The target is a Caballeronia protein annotated as required for attachment to host cells: MTAITWVLAADSSRARIFETRGLTLDLQQVEDIRNPAVRAADSTDKDRESFARSVAAFLEESRLRHRFDRLRLAVESSFLDVLDEHLSSETRKLVYEKRSNDASSIDTQDARHARR

The starting binder is a 120-residue nanobody: QVQLQESGGGLVQPGGSLRLSCAASGSIAGYIVMGWYRQAPGKQREQVATILGEDVTMYADSVKGRFTISRDNAKNTVYLQMNSLKPEDTAVYYCNAKRYEGVRVVDESWGQGTQVTVSS

Here is the predicted structure of the unmutated complex.
């Protein structure tokens, strides 16, 4: 039986989803979701929260459609806090590891935290 | 397309350590998926370690707990720290980098490889 793992690489501007299958380490990007408000001159906390709700809704829809069995979060720290508020309890149960990082190519920072 | 050059291979005794480096000719920030592969004589090339972004890592079961992949975008370099080496780790090690536009790989680069030999 082959488990499907999704890795969410996200910040307030962009959410990319990578998928692994079986025992291979071959990551394939399967979704690329951009925050439509990122180009606005005065992007706000509401825009960030709205994007987090959209990402969480997409994950819940995908869970209901059985697109993944496990989820890893590679999400920028400040966005992770907002996203976590919107994840369904069922989606949270599939989270294997929550890890704050800056995986998007746009907002790469050396922001490693010592604690989770 | 970035050019990749591996270094750090060599001959080492079982139980020893090596650190491989993969230096890129330019910025690797846009190559969100990078990794290490290896190929032993007469065998298919296999994926050993993968890093997504700066710190989401995955490993083949045969190397978990012994190998660590890391990435330094400022130096345009990816590393593979190999500890507790075994004769079964003997292979040519290759660095790989992938760049995506949307969900499609638009650029994939391979290094030339560096030989690792674990022998008493």
């Amino acid at each position: 039986m082959t488990a499907i793992t999704w890795v969410l690489a996200a910040d307030s501007s962009r959410a990319r989803i990578f998928e692994t299958r079986g025992l291979t380490l071959d990551l394939q990007q399967v979704e690329d979701i951009r925050n439509p408000a990122v180009r606005a001159a005065d992007s706000t906390d509401k825009d960030r929260e709205s994007f987090a709700r959209s990402v969480a809704a997409f994950l819940e829809e995908s869970r209901l459609r059985h697109r993944f069995d496990r989820l890893r979060l590679a999400v920028e720290s400040s966005f992770l806090d907002v996203l976590d508020e919107h994840l369904s309890s069922e989606t949270r149960k599939l989270v294997y590891e929550k890890r704050s990082n800056d995986a998007s190519s746009i907002d790469t920072q050396d922001a490693r935290h010592a604690r989770r | 397309q970035v050019q990749l050059q591996e270094s750090g291979g060599g001959l080492v005794q079982p139980g020893g350590s090596l650190r491989l480096s993969c230096a890129a000719s330019g910025s690797i920030a846009g190559y969100i998926v990078m990794g290490w592969y290896r190929q032993a004589p007469g065998k298919q090339r296999e994926q050993v370690a993968t890093i997504l972004g700066e710190d989401v890592t995955m490993y083949a079961d045969s190397v978990k707990g012994r190998f660590t992949i890391s990435r330094d975008n400022a130096k345009n370099t990816v590393y593979l720290q190999m500890n507790s080496l075994k004769p079964e780790d003997t292979a040519v090690y290759y660095c790989n980098a992938k760049r995506y536009e949307g969900v499609r790989v638009v650029d994939e680069s391979w290094g030339q490889g560096t030989q690792v030999t674990v022998s008493s």

The site consists of target strands bearing V7, R16, F18, Q29, R72 and A74, and a loop bearing L25, D26 and L27. All three complementarity-determining regions (CDRs) of the binder contact it, as does framework Q47. Numbering is sequential along each chain and follows no antibody scheme. All structures are computed models, and the binding outcomes are predicted from them rather than measured. Each mutant is compared with the parent sequence, the best design up to that point.

## Mutant 1: V33I+G53L+M58L

Binder V33 in CDR1 rests on target F18. In CDR2, G53 has no stable contact, and M58 lies against target T20 and L27. The mutant is predicted to be a tighter binder and becomes the parent sequence.

I33 reaches target L27 as well as F18, L53 grazes target A9, L58 keeps only L27, and the binder shifts. Fuller coverage of this hydrophobic patch may explain the gain, although the three contributions cannot be separated here.

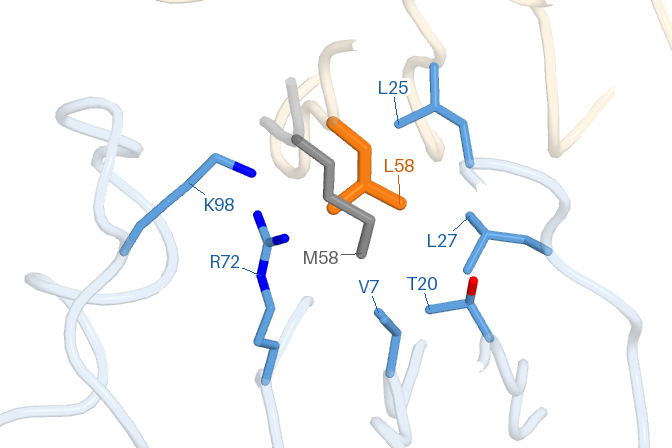
M58L is shown with the old side chain in gray, the new one in orange, and target V7, T20, L25, L27, R72 and K98 in blue. In every panel, a dashed line is a polar contact in that particular model; the text follows the consensus of the predictions, so the two can differ.

## Mutant 2: V103P

Binder V103 in CDR3 lies along target Q29, V30 and E31. With proline in its place, the binder is expected to bind more loosely. P103 only brushes target Q28 and Q29, and the binder moves, suggesting that nothing in this sequence compensates for the lost packing.

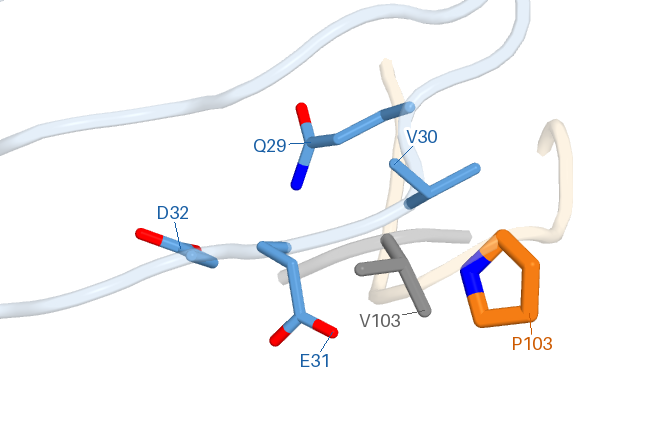
V103P is shown with target Q29, V30, E31 and D32.

## Mutant 3: E101Y

Binder E101 in CDR3 makes no lasting target contact. Relative to the parent sequence, E101Y makes the modeled interaction neither stronger nor weaker, and it is not kept. Binder L52 gains contact with target L27, but the tyrosine itself stays unengaged, which may be why it matters little.

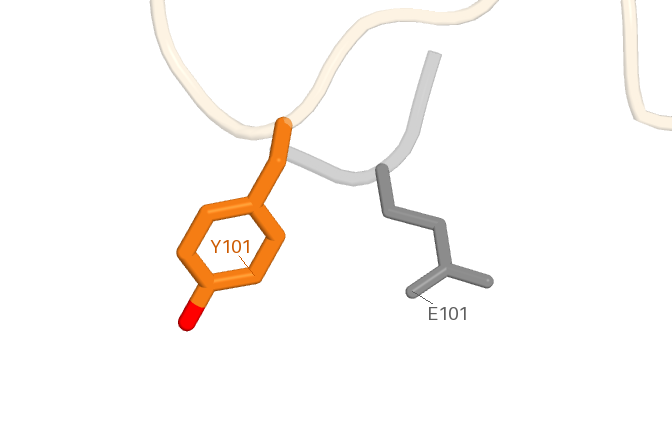
E101Y is shown, with no target residue close enough to draw.

## Mutant 4: D55F

Binder D55 in CDR2 also lacks a stable contact. The D55F mutant shows poorer predicted binding. It cannot be placed reliably on the target, so contacts do not explain the loss.

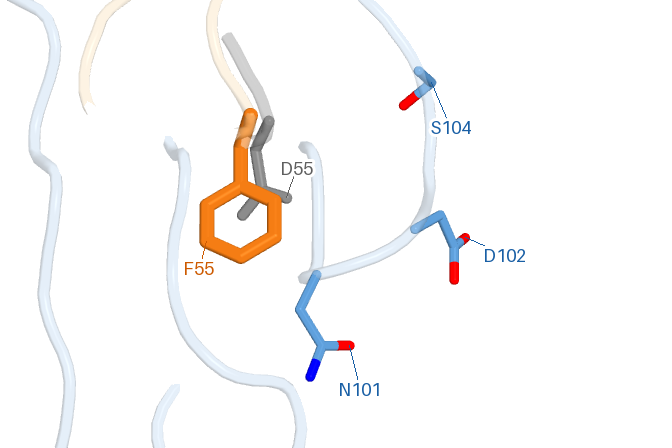
D55F is shown with target N101, D102 and S104.

## Mutant 5: I32W+I33Y+L58W

Binder I32 contacts target R16 and F18, I33 contacts target F18 and L27, and L58 contacts target L27. These changes severely impair predicted binding, leaving no dependable binding geometry. Three large aromatic side chains may overcrowd the patch, but none can be blamed individually.

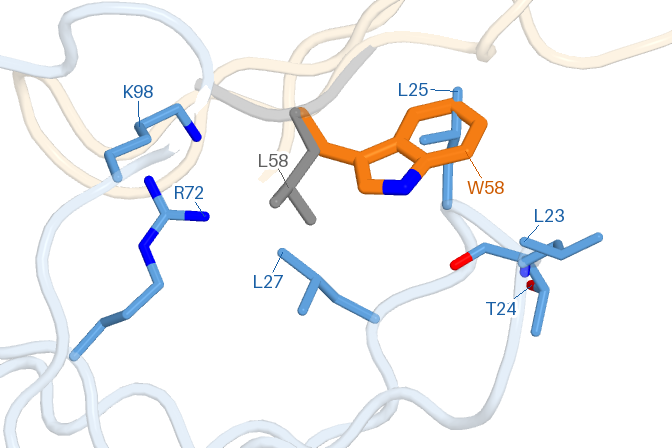
L58W, overlaid on the parent's pose, is shown with target L25, L27, R72 and their neighbors.

## Mutant 6: I33T+L58F+G102P

Binder I33 and L58 together cover target F18 and L27, while the backbone of binder G102 hydrogen-bonds to target Q29. The computed effect is to reduce binding greatly, and the binder's placement becomes uncertain. Threonine adds polarity, phenylalanine adds bulk, and proline constrains the backbone and removes its amide hydrogen; any of these could contribute.

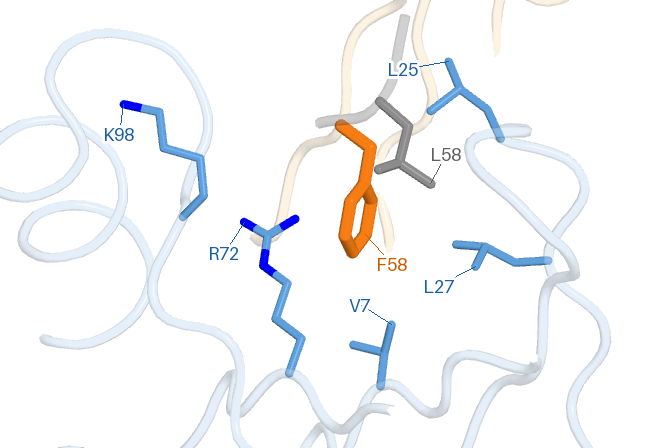
L58F is shown with target V7, L25, L27, R72 and K98.

## Mutant 7: I32W+D55L+Y59I

Binder I32 sits against target R16 and F18, D55 has no stable partner, and Y59 in CDR2 grazes target L25. The resulting binder is predicted to be far looser than the parent sequence. No reliable complex emerges. I32W is shared with mutant 5, which casts suspicion on tryptophan here without isolating it.

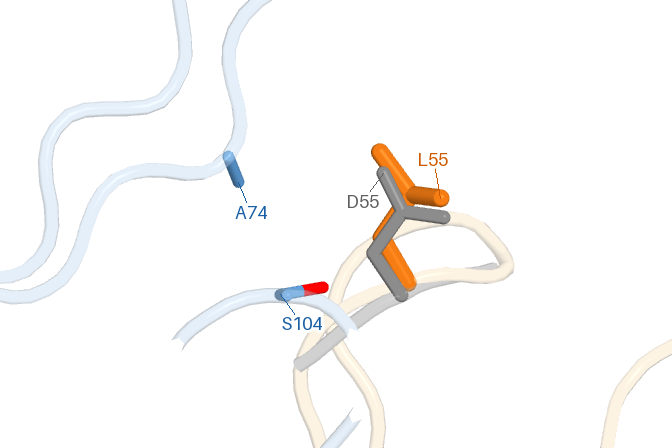
D55L, overlaid on the parent's pose, is shown with target A74 and S104.

## Mutant 8: I33V+V103T+V105L

Binder I33 touches target F18 and L27, V103 touches target Q29 through E31, and V105 in CDR3 has no stable contact. Once these changes are made, the binder is expected to bind more loosely. Its position is unresolved, so reduced hydrophobic packing at 33 or 103 is only a possible cause.

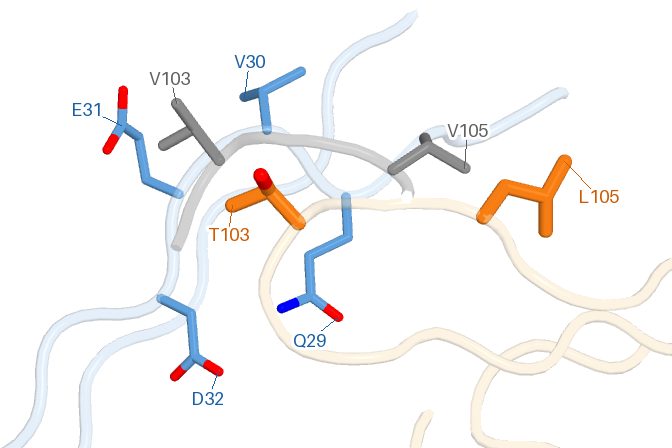
V103T+V105L is shown with target Q29, V30, E31 and D32.

## Mutant 9: L52I+V56D+Y59V

In CDR2, L52 rests on target V7 and F18, V56 rests on target V7, R72 and A74, and Y59 brushes target L25. Relative to the parent sequence, the changes make the predicted interaction weaker, with no trustworthy placement. Burying a charge at 56 could be costly even near target R72, though the other changes may also matter.

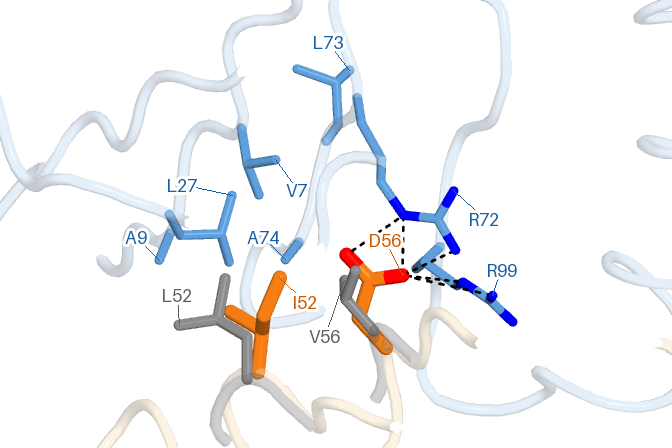
L52I+V56D is shown with target V7, A9, L27, R72, A74 and their neighbors.

## Mutant 10: I32T+E101Y+V103P

Binder I32 contacts target R16 and F18, E101 is unengaged, and V103 lies along target Q29 through E31. The mutant shows better predicted binding and becomes the parent sequence.

The binder shifts, with T32 still on target F18, the P103 backbone hydrogen-bonded to target Q29, and Y101 still free. Binder L52 gains target L27, L53 gains target R16, and Y100 moves its hydrogen bond from the backbone of target L27 to that of Q29. Since V103P alone is unfavorable and E101Y alone neutral, the gain probably depends on I32T or on the combination.

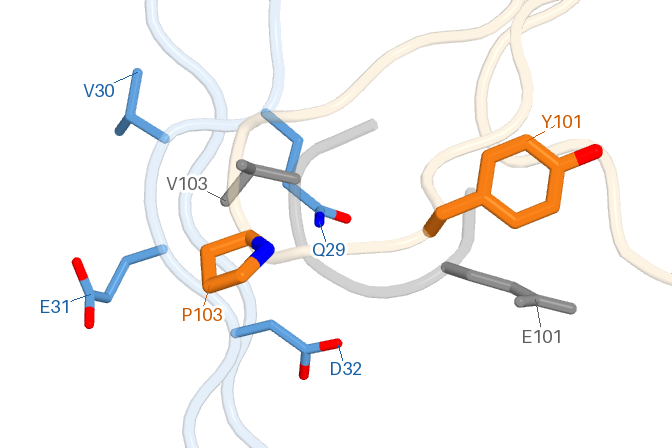
E101Y+V103P is shown with target Q29, V30, E31 and D32.

## Mutant 11: L58V+G102N+R104K

Binder L58 now lightly touches target L25, L27 and R72, and G102 grazes target Q29. Binder R104 rests on target V30 and hydrogen-bonds to its backbone, near the like-charged target R67. The changes impair modeled binding.

V58 settles on target L25, N102 grazes target Q29, and K104 only skims target Q29 and V30. Binder T50 also loses its hydrogen bond to the target L25 backbone. The lost hydrogen bonds may account for the decline.

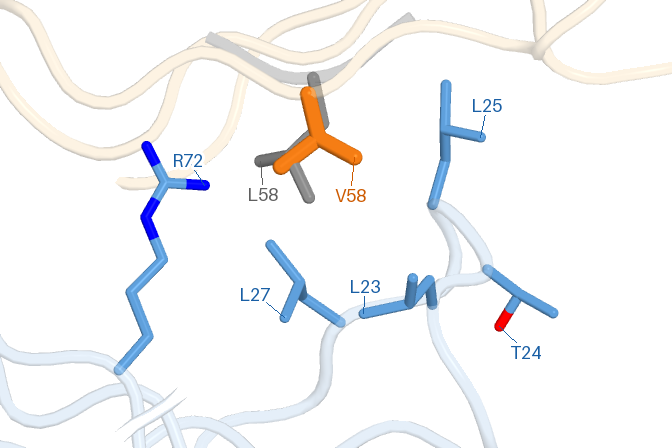
L58V is shown with target L23, T24, L25, L27 and R72.

## Mutant 12: D55F

Binder D55 still has no stable contact in the current parent sequence. The predicted effect of D55F is to leave binding about as it was, and it is not kept. F55 finds no partner either. The contrast with mutant 4 suggests that tolerance here depends on the surrounding sequence.

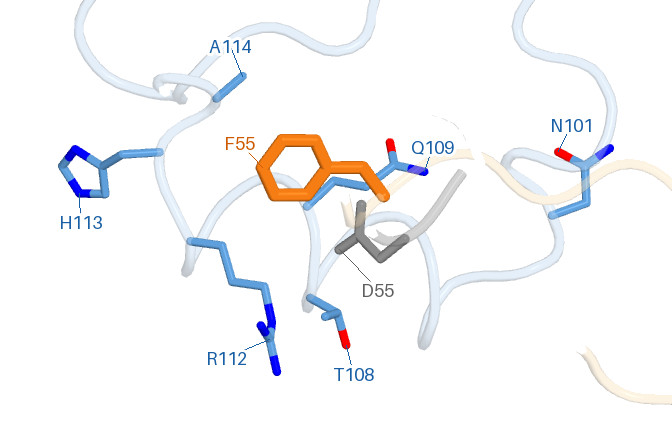
D55F is shown with target N101, T108, Q109, R112, H113 and A114.

## Mutant 13: L53G

Binder L53 lies against target R16, and this change restores the starting glycine. The result is predicted to be a looser binder. G53 makes no lasting contact, and binder R104 loses its packing against target V30. This isolated reversal supports a role for leucine, probably through contact with the aliphatic part of R16.

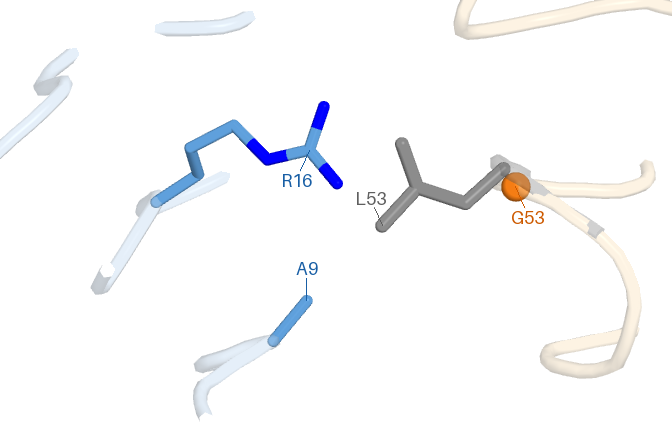
L53G is shown with target A9 and R16.

## Mutant 14: V105L

Binder V105 has no stable target contact. Once V105L is introduced, the binder is predicted to bind more tightly, and this becomes the parent sequence.

L105 is likewise unengaged. Elsewhere, binder T32 gains a hydrogen bond to target Q29, I33 reaches target Q28, and L53 reaches target F18. Binder Y100 and P103 lose their hydrogen bonds to target Q29, and R104 its packing on target V30. The benefit appears indirect, perhaps through altered CDR3 conformation.

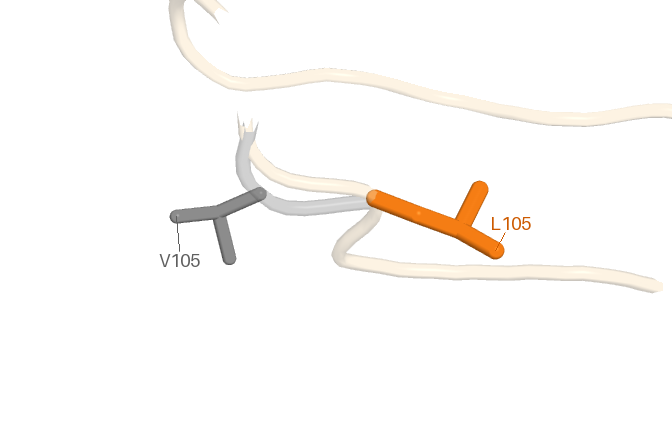
V105L is shown, with no target residue close enough to draw.

## Mutant 15: L53Q

Binder L53 now covers target R16 and F18. Relative to the parent sequence, L53Q makes the computed interaction weaker.

Q53 stays against target R16 and hydrogen-bonds to it, and binder E54 adds a salt bridge to the same arginine. However, Q53 misses target F18, binder L52 leaves target V7, I33 leaves target Q28, and T32 trades its hydrogen bond to target Q29 for packing. The new polar contacts apparently do not repay these losses.

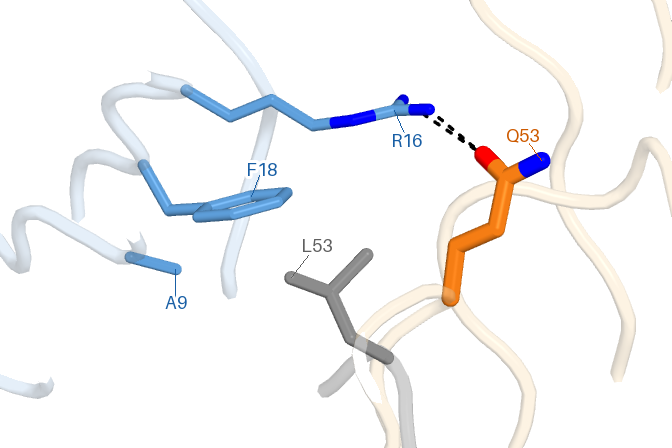
L53Q is shown with target A9, R16 and F18.

## Mutant 16: L58Y

Binder L58 rests on target L27. The L58Y mutant shows poorer predicted binding. Y58 touches both target L25 and L27, but the binder shifts, separating its L52 from target V7 and its L53 from target F18. The larger ring seems to gain local contact at the expense of the rest of CDR2.

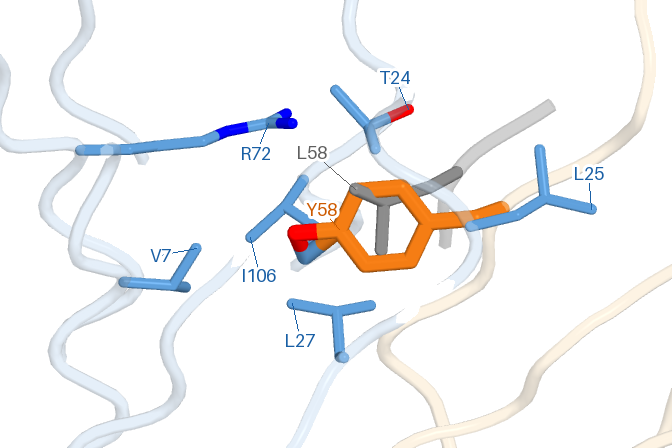
L58Y is shown with target V7, T24, L25, L27, R72 and I106.

## Final design and interface preferences

The best design is mutant 14, which carries I32T+V33I+G53L+M58L+E101Y+V103P+V105L and is predicted to bind far better than the start, with a confidently modeled interface. Its sequence is: QVQLQESGGGLVQPGGSLRLSCAASGSIAGYTIMGWYRQAPGKQREQVATILLEDVTLYADSVKGRFTISRDNAKNTVYLQMNSLKPEDTAVYYCNAKRYYGPRLVDESWGQGTQVTVSS

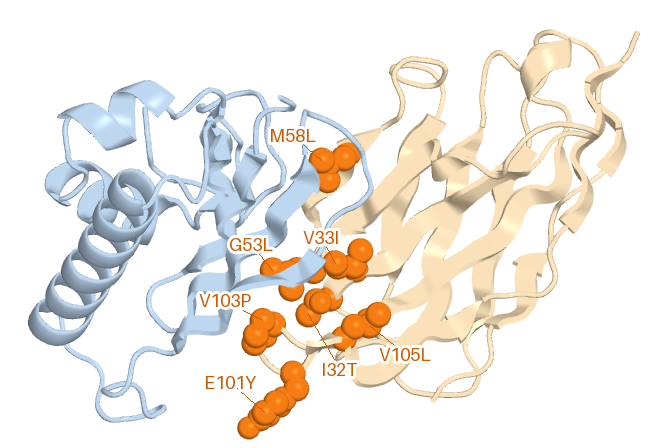
The final complex is shown with the target in pale blue, the binder in pale orange, and side chains that differ from the start as orange spheres.

The predictions favor medium-sized aliphatic side chains at binder positions 33, 52, 53 and 58, covering target V7, R16, F18 and L27, with V56 against target A74. The evidence is most direct for L53, which outperforms both glycine and glutamine, and for L58, which outperforms tyrosine.

Hydrogen bonds surround this core. Binder Q47 engages the backbone of target L25 and D26, T32 and the G102 backbone engage target Q29, and the backbones of binder D55 and T57 engage target R99 and R72, respectively. In CDR3, Y100 and P103 cover target Q28 through V30, although proline is favored only alongside other changes. Leucine is preferred to valine at 105 in the final background, despite making no stable contact.

The predictions argue against aromatic bulk at 58 and, less certainly because the changes come in groups, against aromatics at 32 and 33, polarity at 33, charge at 56 and replacement of G102. Overall, they favor a close aliphatic fit around target F18 and L27 over extra contacts that disturb it.